A glutamate on one strand of the bacterial small ribosomal subunit protein uS17 is the focus of this site, where the heavy and light chains of an antibody Fv both reach the target. All structures and binding outcomes here are computational predictions, and none has been measured.

Target sequence: MSKKILKGKVVSAKMQKTVVVAVELPKKHPIYGKMVKNTRRFKARIDNPIKEGDEVVIEECRPLSKEVTWIVTENLSEGKK

Starting Fv: VH: QVQLQESGPGLVKPSETLSLTCTVSGFSVTQYKLHWVRQAPGKGLEWLGVIDKKGNTDYNTPFTSRLTISVDTSKNQFSLKLSSVTAADTAVYYCARSIANNLKHWGQGTLVTVSS VL: EIVLTQSPDFQSVTPKEKVTITCRASQSVGAALHWYQQKPDQSPKLLIKHADYLQSGIPSRFSGSGSGTDFTLTINSLEAEDAATYYCQQGLTLPLTFGQGTKLEIK

Computed backbone of the complex, before any changes:
């Protein structure tokens, strides 16, 4: 069972037990040929307090709700501060 | 305080089953993904398989028919059985714990030699 | 299966010099690339996780960079204790895979 693991930055921590994580996915622009950033946002469940601006690792999981299909598995800003 | 330690026979005869146990302390075997990794003398690291927090296993493709990973929650241990061994299975065997598939905590490793 | 290819396989290096080790993945692993140091007769030691997050207790001369398929481990001023074999490992998908290793020796 292959679950995706992404690294991103928390852009919203206003919901209870859920954060919004922005993940940059670079891709080549089909017309201009230069690299552009493709930022996607994912809702992820948290078990511990996480604040806006923290860098986190999220892992794909079964839907916990309609929009929450990720869980935060690591807070990379914790312990580095 | 987190510690993993491999134990088992250091010598196994060809065609027999290699059996190792990893005893853990500082955490429960049901809290993290637990892995076996091996390293043949003078060679690189080879991932063997994993058991997750619910007891589900995934094995590296060459080992799917020969490898069993299991957990004993009452002893806080997990184990490896590799059947039908040959000299190619001679290696140092490591148990390890991961979060998000990075292996932070490793046992010290135990050498298993397959020889008649 | 995602194959990781390290370069170089072996390097003999003078102390205080900058060392760069590369890891190329056969397909994108995003940021799920981890680096380990292994000294003789020891278990591997995690240095850097998720491409660029240095583990506590690891000297700041170690750093990592990259995403997707191309990754770099840098030692910016080599010390004698850094003589070891270095491995990259992808953690995106099972089976987990390691690079073939890069052995560093002190000149």
């Amino acid at each position: 069972m292959s679950k995706k693991i992404l690294k991103g930055k928390v852009v919203s921590a206003k919901m209870q037990k859920t954060v919004v994580v922005a993940v940059e996915l670079p891709k080549k622009h089909p017309i201009y040929g230069k690299m552009v950033k493709n930022t996607r946002r994912f809702k992820a469940r948290i078990d511990n307090p996480i604040k806006e601006g923290d860098e986190v690792v999220i892992e794909e999981c079964r839907p916990l709700s309609k929009e929450v299909t990720w869980i935060v598995t690591e807070n990379l800003s914790e312990g580095k501060k | 305080q987190v510690q993993l330690q491999e134990s088992g026979p250091g010598l196994v005869k060809p065609s027999e089953t290699l059996s190792l146990t990893c005893t853990v302390s500082g955490f429960s075997v049901t809290q993290y993904k637990l892995h076996w990794v091996r390293q043949a003398p003078g060679k690189g690291l080879e991932w063997l398989g994993v058991i997750d927090k619910k007891g589900n296993t995934d094995y590296n493709t060459p080992f799917t028919s020969r490898l069993t990973i299991s957990v004993d929650t009452s002893k806080n241990q997990f184990s490896l059985k590799l059947s039908s061994v040959t000299a190619a299975d001679t290696a140092v065997y490591y148990c390890a714990r991961s979060i998000a598939n990075n292996l932070k905590h490793w046992g010290q490793g135990t050498l298993v030699t397959v020889s008649s | 299966e995602i194959v990781l290819t390290q370069s170089p396989d072996f390097q003999s290096v003078t102390p205080k010099e900058k060392v760069t080790i590369t890891c190329r993945a056969s397909q994108s692993v995003g940021a799920a690339l981890h680096w380990y140091q292994q000294k003789p007769d020891q278990s591997p030691k995690l240095l850097i996780k998720h491409a660029d997050y240095l583990q506590s207790g690891i000297p700041s001369r170690f750093s990592g960079s990259g995403s997707g398929t191309d990754f770099t481990l840098t030692i910016n001023s080599l010390e004698a204790e850094d003589a070891a074999t270095y491995y990259c490992q992808q953690g995106l998908t099972l089976p987990l895979t390691f690079g073939q290793g890069t052995k560093l020796e002190i000149k």

Antibody residues carry the prefix H: or L: and are numbered sequentially along each chain; target residues have no prefix. The glutamate, Glu74, forms a salt bridge with L:Lys49 and hydrogen bonds with L:His50 and H:Asn102. Elsewhere, H:Lys33 pairs with Glu59, L:Asp52 pairs with Lys7, and CDR-H3 rests against Ile5. Each step changes the incumbent, the best design so far, and is compared with it.

## Step 1: H:Ile99Met

In CDR-H3, H:Ile99 lies against Glu74. With methionine here, computed binding is about the same, and the starting design remains the incumbent. The methionine only grazes Glu59 and Thr73, which suggests that isoleucine's contact with Glu74 contributes little.

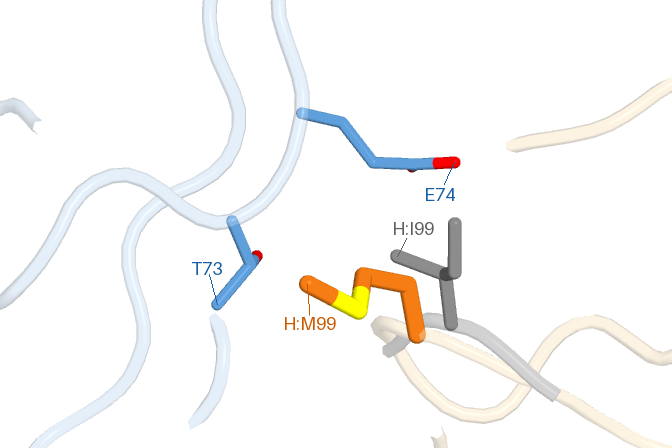
H:Ile99Met beside Thr73 and Glu74, with the old side chain gray, the new one orange and target residues blue. In every panel, a dashed line is a polar contact in that particular model; the discussion ignores those that don't recur across predictions.

## Step 2: H:Asn101Met

H:Asn101, also in CDR-H3, rests on Ile5. Computed binding goes down with methionine, so asparagine stays. The variant cannot be placed reliably on the target, and a poor fit of the longer, nonpolar side chain is only a guess.

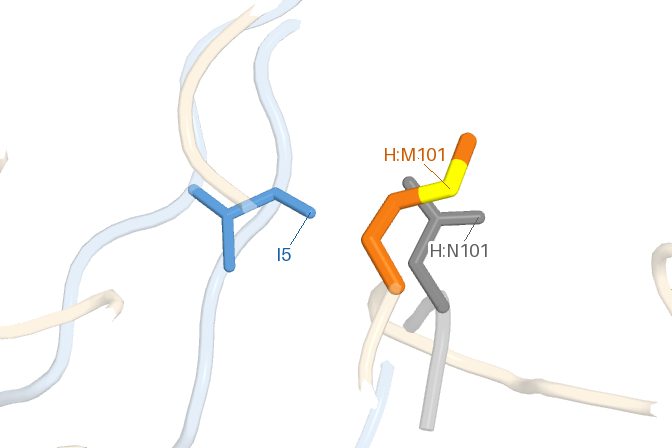
H:Asn101Met next to Ile5.

## Step 3: H:Ala100Ser

Between those positions, H:Ala100 touches Ile5. Serine makes computed binding go up, and this variant becomes the incumbent.

The serine keeps the Ile5 contact, lies against Glu74 and hydrogen-bonds to Thr73 and Glu74. Meanwhile, L:Leu92 gains a backbone hydrogen bond with Ile5, and H:Ile99 leaves Glu74. The likely benefit is a hydroxyl that reaches polar partners while adding very little bulk.

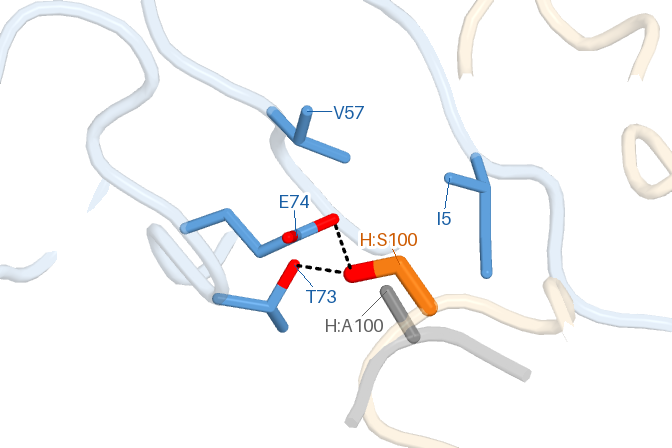
H:Ala100Ser among Ile5, Val57, Thr73 and Glu74.

## Step 4: L:Ser28Asn

L:Ser28 in CDR-L1 has no consistent contact with the target. Computed binding holds level with asparagine, and the change is not kept. The amide does reach the backbone of Pro26, but that hydrogen bond may merely replace one with water.

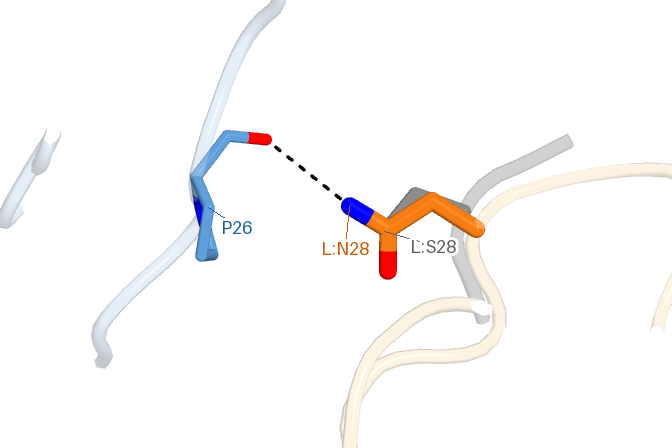
L:Ser28Asn near Pro26.

## Step 5: L:Thr93Met

In CDR-L3, L:Thr93 hydrogen-bonds to Ser2. When methionine replaces it, computed binding goes up, and the change is carried forward. The new side chain trades the hydrogen bond for packing against Lys4. Lysine has a long hydrocarbon stem beneath its charged tip, which probably suits a flexible, nonpolar partner.

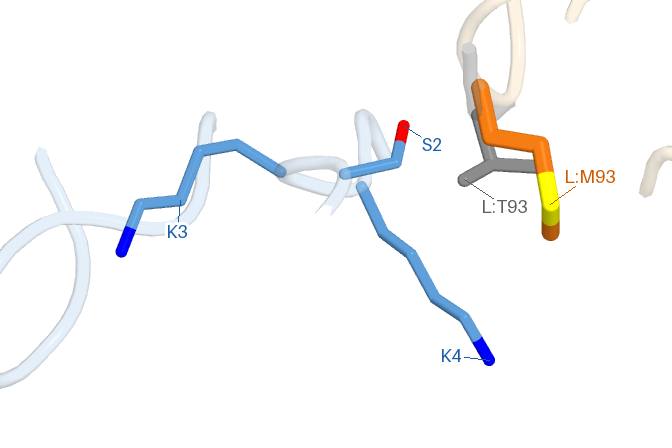
L:Thr93Met alongside Ser2, Lys3 and Lys4.

## Step 6: L:Leu92Tyr

The neighboring L:Leu92 shares a backbone-to-backbone hydrogen bond with Ile5. Tyrosine sends computed binding sharply up and joins the incumbent.

The backbone bond persists, the tyrosine now lies against Lys4, and L:Met93 gains contact with Ser2. An aromatic ring offers a broad face to a lysine stem, and this may help settle CDR-L3 along the target's N-terminal segment.

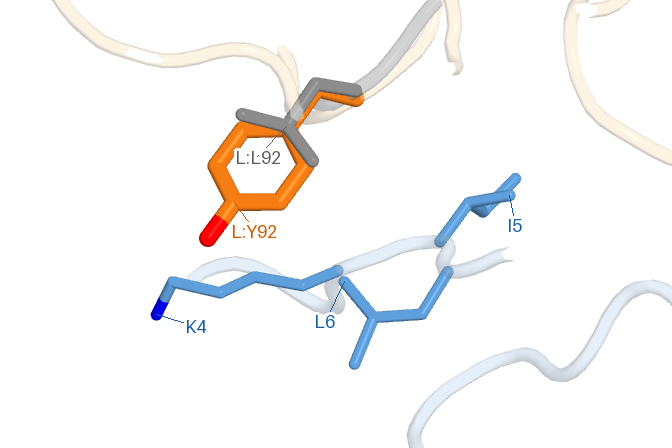
L:Leu92Tyr with Lys4, Ile5 and Leu6.

## Step 7: L:His50Asn

L:His50 in CDR-L2 touches Val57 and Leu76, hydrogen-bonds to Glu74 and makes a backbone hydrogen bond with Lys7. Computed binding goes down with asparagine, and histidine is retained.

Of those contacts, only the Lys7 bond survives, while H:Ile99 replaces H:Ser100 against Glu74. The smaller amide apparently cannot reproduce the ring's combination of nonpolar packing and polar reach.

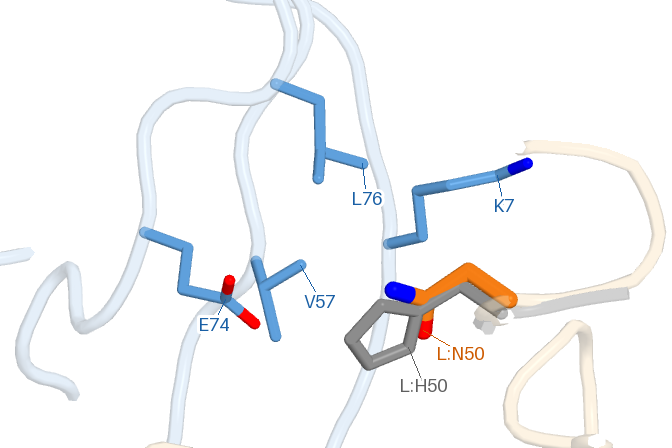
L:His50Asn amid Lys7, Val57, Glu74 and Leu76.

## Step 8: L:Tyr92Ile

L:Tyr92 lies against Lys4 while its backbone bonds to Ile5. With isoleucine, computed binding goes down, so the incumbent stands. The backbone bond remains, but the Lys4 packing disappears, as does the contact of L:Met93 with Ser2. Like leucine, isoleucine seems to lack the shape needed to cover the lysine.

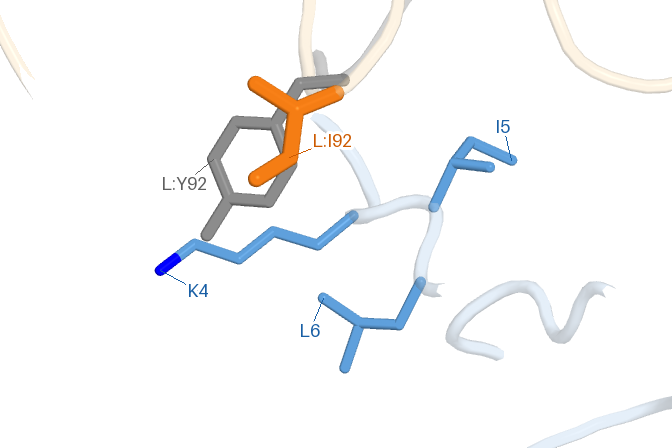
L:Tyr92Ile beside Lys4, Ile5 and Leu6.

## Step 9: H:Ser100Met

In the incumbent, H:Ser100 hydrogen-bonds to Thr73 and sits against Glu74. Methionine takes computed binding far down and is discarded. No dependable bound arrangement emerges to explain this. Plausibly, a space that accepts alanine and serine is too tight for methionine, which also lacks the hydroxyl.

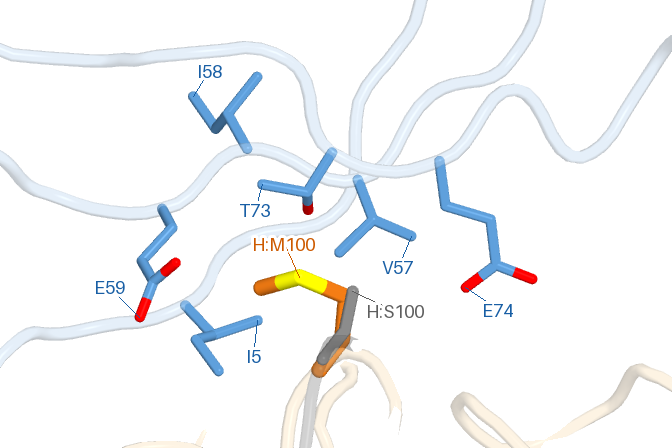
H:Ser100Met with Ile5, Val57, Ile58, Glu59, Thr73 and Glu74.

## Step 10: L:Met93Pro

L:Met93 contacts Ser2 and Lys4. On changing it to proline, computed binding goes down, and methionine stays.

Proline just brushes Ser2, and L:Tyr92 loses its backbone bond with Ile5. Farther away, L:His50 leaves Leu76, and H:Ile99 takes over from H:Ser100 against Glu74. Proline restricts the backbone, so it may distort the loop as well as remove packing surface.

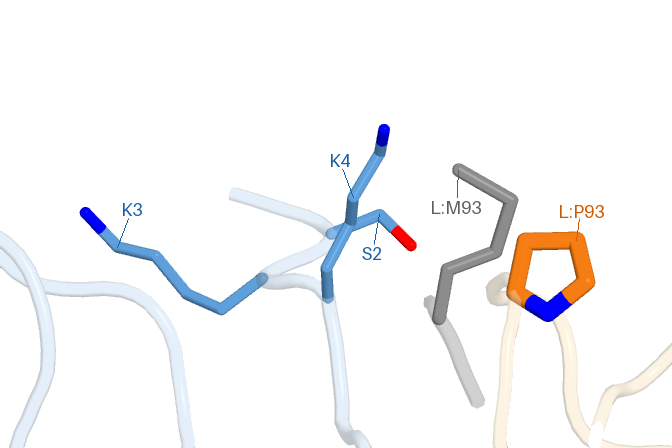
L:Met93Pro near Ser2, Lys3 and Lys4.

## Step 11: H:Ile99Thr

H:Ile99 now rests against Thr73. Threonine leaves computed binding essentially unchanged, and the incumbent keeps isoleucine. The new residue touches Thr73 too. Together with the methionine result, this suggests a position that tolerates differences in both size and polarity.

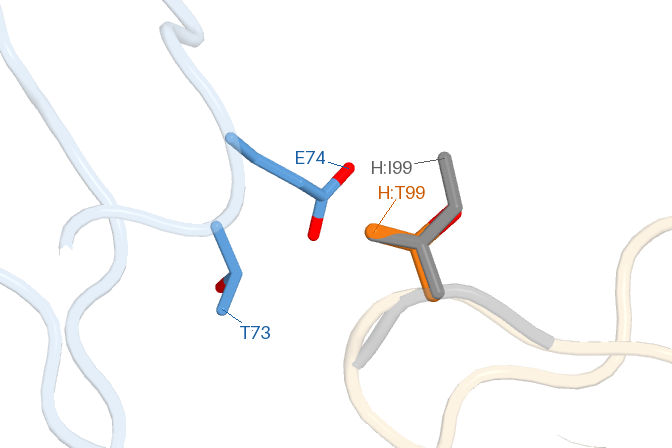
H:Ile99Thr next to Thr73 and Glu74.

## Step 12: H:Asn101Ile

This change puts isoleucine where H:Asn101 meets Ile5. Computed binding goes down steeply, and the variant is set aside.

Isoleucine still touches Ile5, and L:His50 gains packing against Lys7. However, H:Ile99 loses Thr73, and H:Ser100 loses both Thr73 and Glu74. A nonpolar side chain branched close to the backbone probably shifts CDR-H3, at the expense of its neighbors.

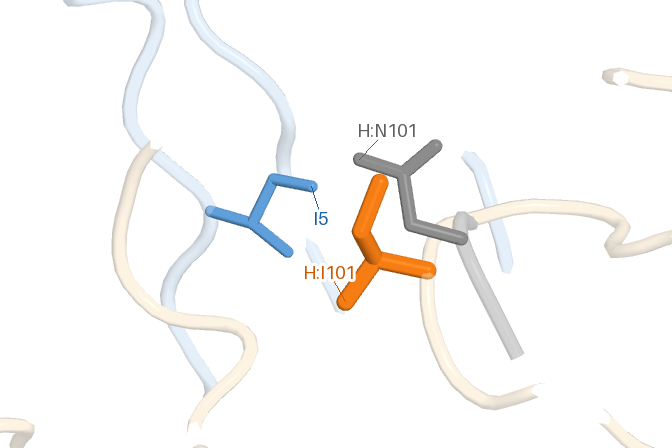
H:Asn101Ile beside Ile5.

## Step 13: L:His50Gly

Glycine removes the side chain of L:His50, the residue that contacts Lys7, Val57, Glu74 and Leu76. Computed binding goes far down, leaving the incumbent in place. The modelled complex is too uncertain for its contacts to be read. A larger loss than with asparagine fits the idea that the ring matters, though extra loop flexibility may also contribute.

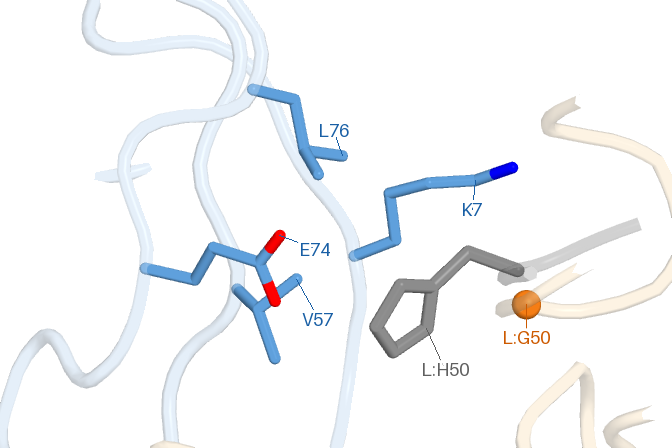
L:His50Gly with Lys7, Val57, Glu74 and Leu76.

## Step 14: L:Lys49Trp

The framework residue L:Lys49 forms a salt bridge with Glu74. Tryptophan brings computed binding down by a wide margin, so lysine remains.

The indole lies against Leu76, which L:His50 no longer touches, and H:Ile99 replaces H:Ser100 against Glu74. The new nonpolar contact seems a poor exchange for a charge pair and the surrounding packing.

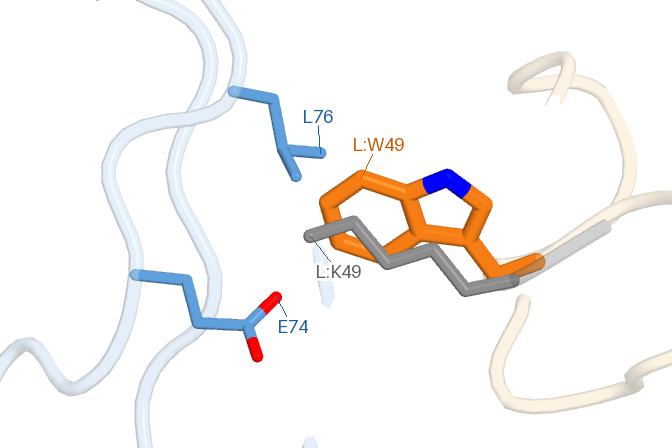
L:Lys49Trp near Glu74 and Leu76.

## Step 15: L:Leu94Ser

L:Leu94 in CDR-L3 makes a backbone hydrogen bond to Ser2. Computed binding hardly moves with serine, and leucine is kept. The serine makes only a glancing contact with Met1, so neither the leucine side chain nor the Ser2 bond appears essential.

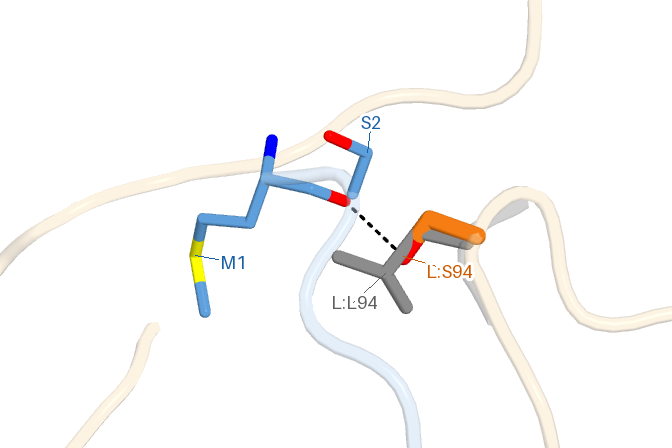
L:Leu94Ser alongside Met1 and Ser2.

## Step 16: H:Ser100Arg

Arginine replaces H:Ser100, the partner of Thr73 and Glu74. Computed binding goes down heavily, and the change is dropped. The prediction gives no trustworthy placement for this variant. Although a positive charge could complement Glu74, the similar result with methionine suggests that size is the overriding constraint.

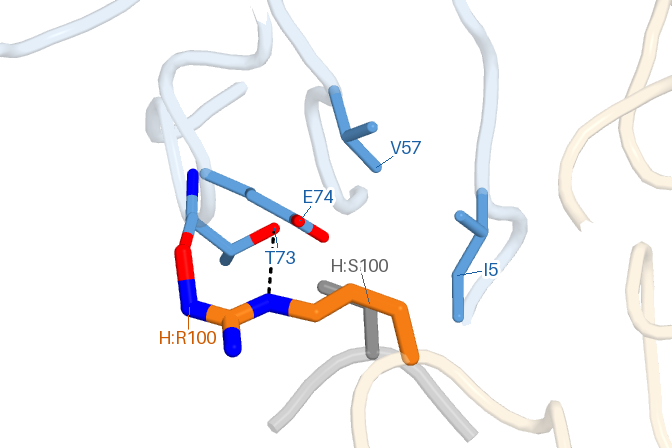
H:Ser100Arg among Ile5, Val57, Thr73 and Glu74.

## Step 17: H:Asn101Val

Here H:Asn101, which leans on Ile5, becomes valine. Computed binding goes a long way down, and the incumbent holds.

Valine preserves the Ile5 contact, but H:Ile99 and H:Ser100 lose the same contacts as in the isoleucine variant. Since valine is compact, bulk alone is an unlikely cause. Asparagine may support a loop shape that the nonpolar replacements, especially the branched ones, do not.

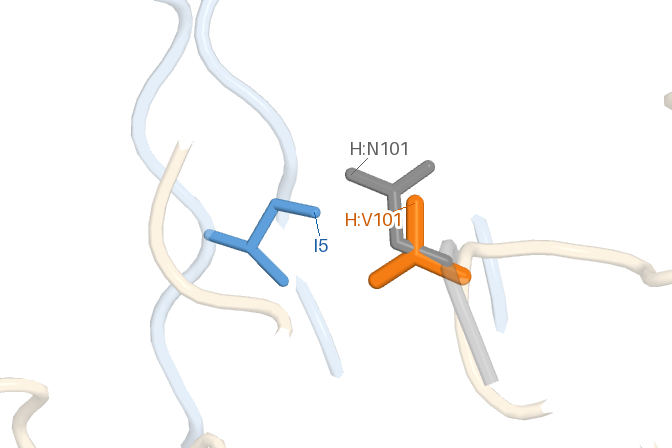
H:Asn101Val next to Ile5.

## Step 18: L:Tyr92Lys

L:Tyr92, which covers Lys4 and bonds to the Ile5 backbone, changes to lysine. Computed binding goes sharply down, so tyrosine stays.

The backbone bond survives, but the Lys4 packing and the contact of L:Met93 with Ser2 are lost. Isoleucine loses the same contacts at a smaller cost, so the extra penalty may come from placing a positive charge near Lys4.

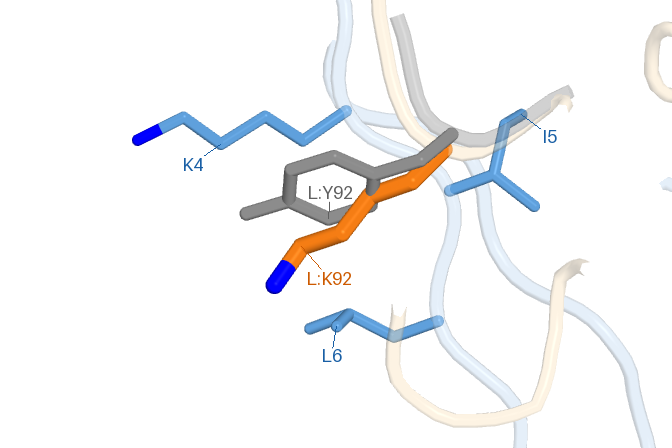
L:Tyr92Lys with Lys4, Ile5 and Leu6.

## The resulting design

The best-ranked variant in the series is H:Ala100Ser/L:Leu92Tyr/L:Thr93Met. Its computed binding is far above that of the start, and its interface is predicted with confidence.

Final Fv: VH: QVQLQESGPGLVKPSETLSLTCTVSGFSVTQYKLHWVRQAPGKGLEWLGVIDKKGNTDYNTPFTSRLTISVDTSKNQFSLKLSSVTAADTAVYYCARSISNNLKHWGQGTLVTVSS VL: EIVLTQSPDFQSVTPKEKVTITCRASQSVGAALHWYQQKPDQSPKLLIKHADYLQSGIPSRFSGSGSGTDFTLTINSLEAEDAATYYCQQGYMLPLTFGQGTKLEIK

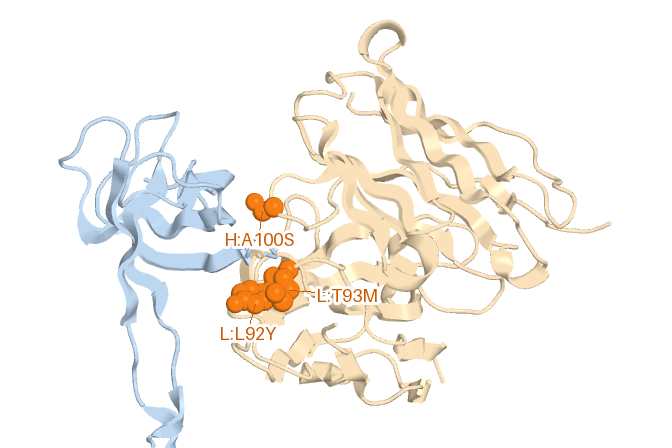
The whole complex, with the target pale blue, the binder pale orange and the side chains that differ from the start as orange spheres.

## What this target wants

Around Thr73 and Glu74, the predictions favor a small hydroxyl side chain at H:100, a positive charge at L:49, and a histidine at L:50 that also reaches Val57 and Leu76. Asparagine is preferred at H:101, probably because it keeps the neighboring residues in position.

Along the N-terminal segment, they favor an aromatic ring at L:92 and a flexible nonpolar side chain at L:93, both against Lys4, with the backbone bond to Ile5 intact. The salt bridges from H:Lys33 and L:Asp52 persist, though no step tests them. The changes tried at H:99, L:28 and L:94 make little predicted difference.

The predictions argue against long side chains at H:100, nonpolar replacements at H:101, smaller residues at L:50, and trading the L:49 charge for bulk. In CDR-L3, they disfavor proline at L:93 and an aliphatic or positively charged residue at L:92.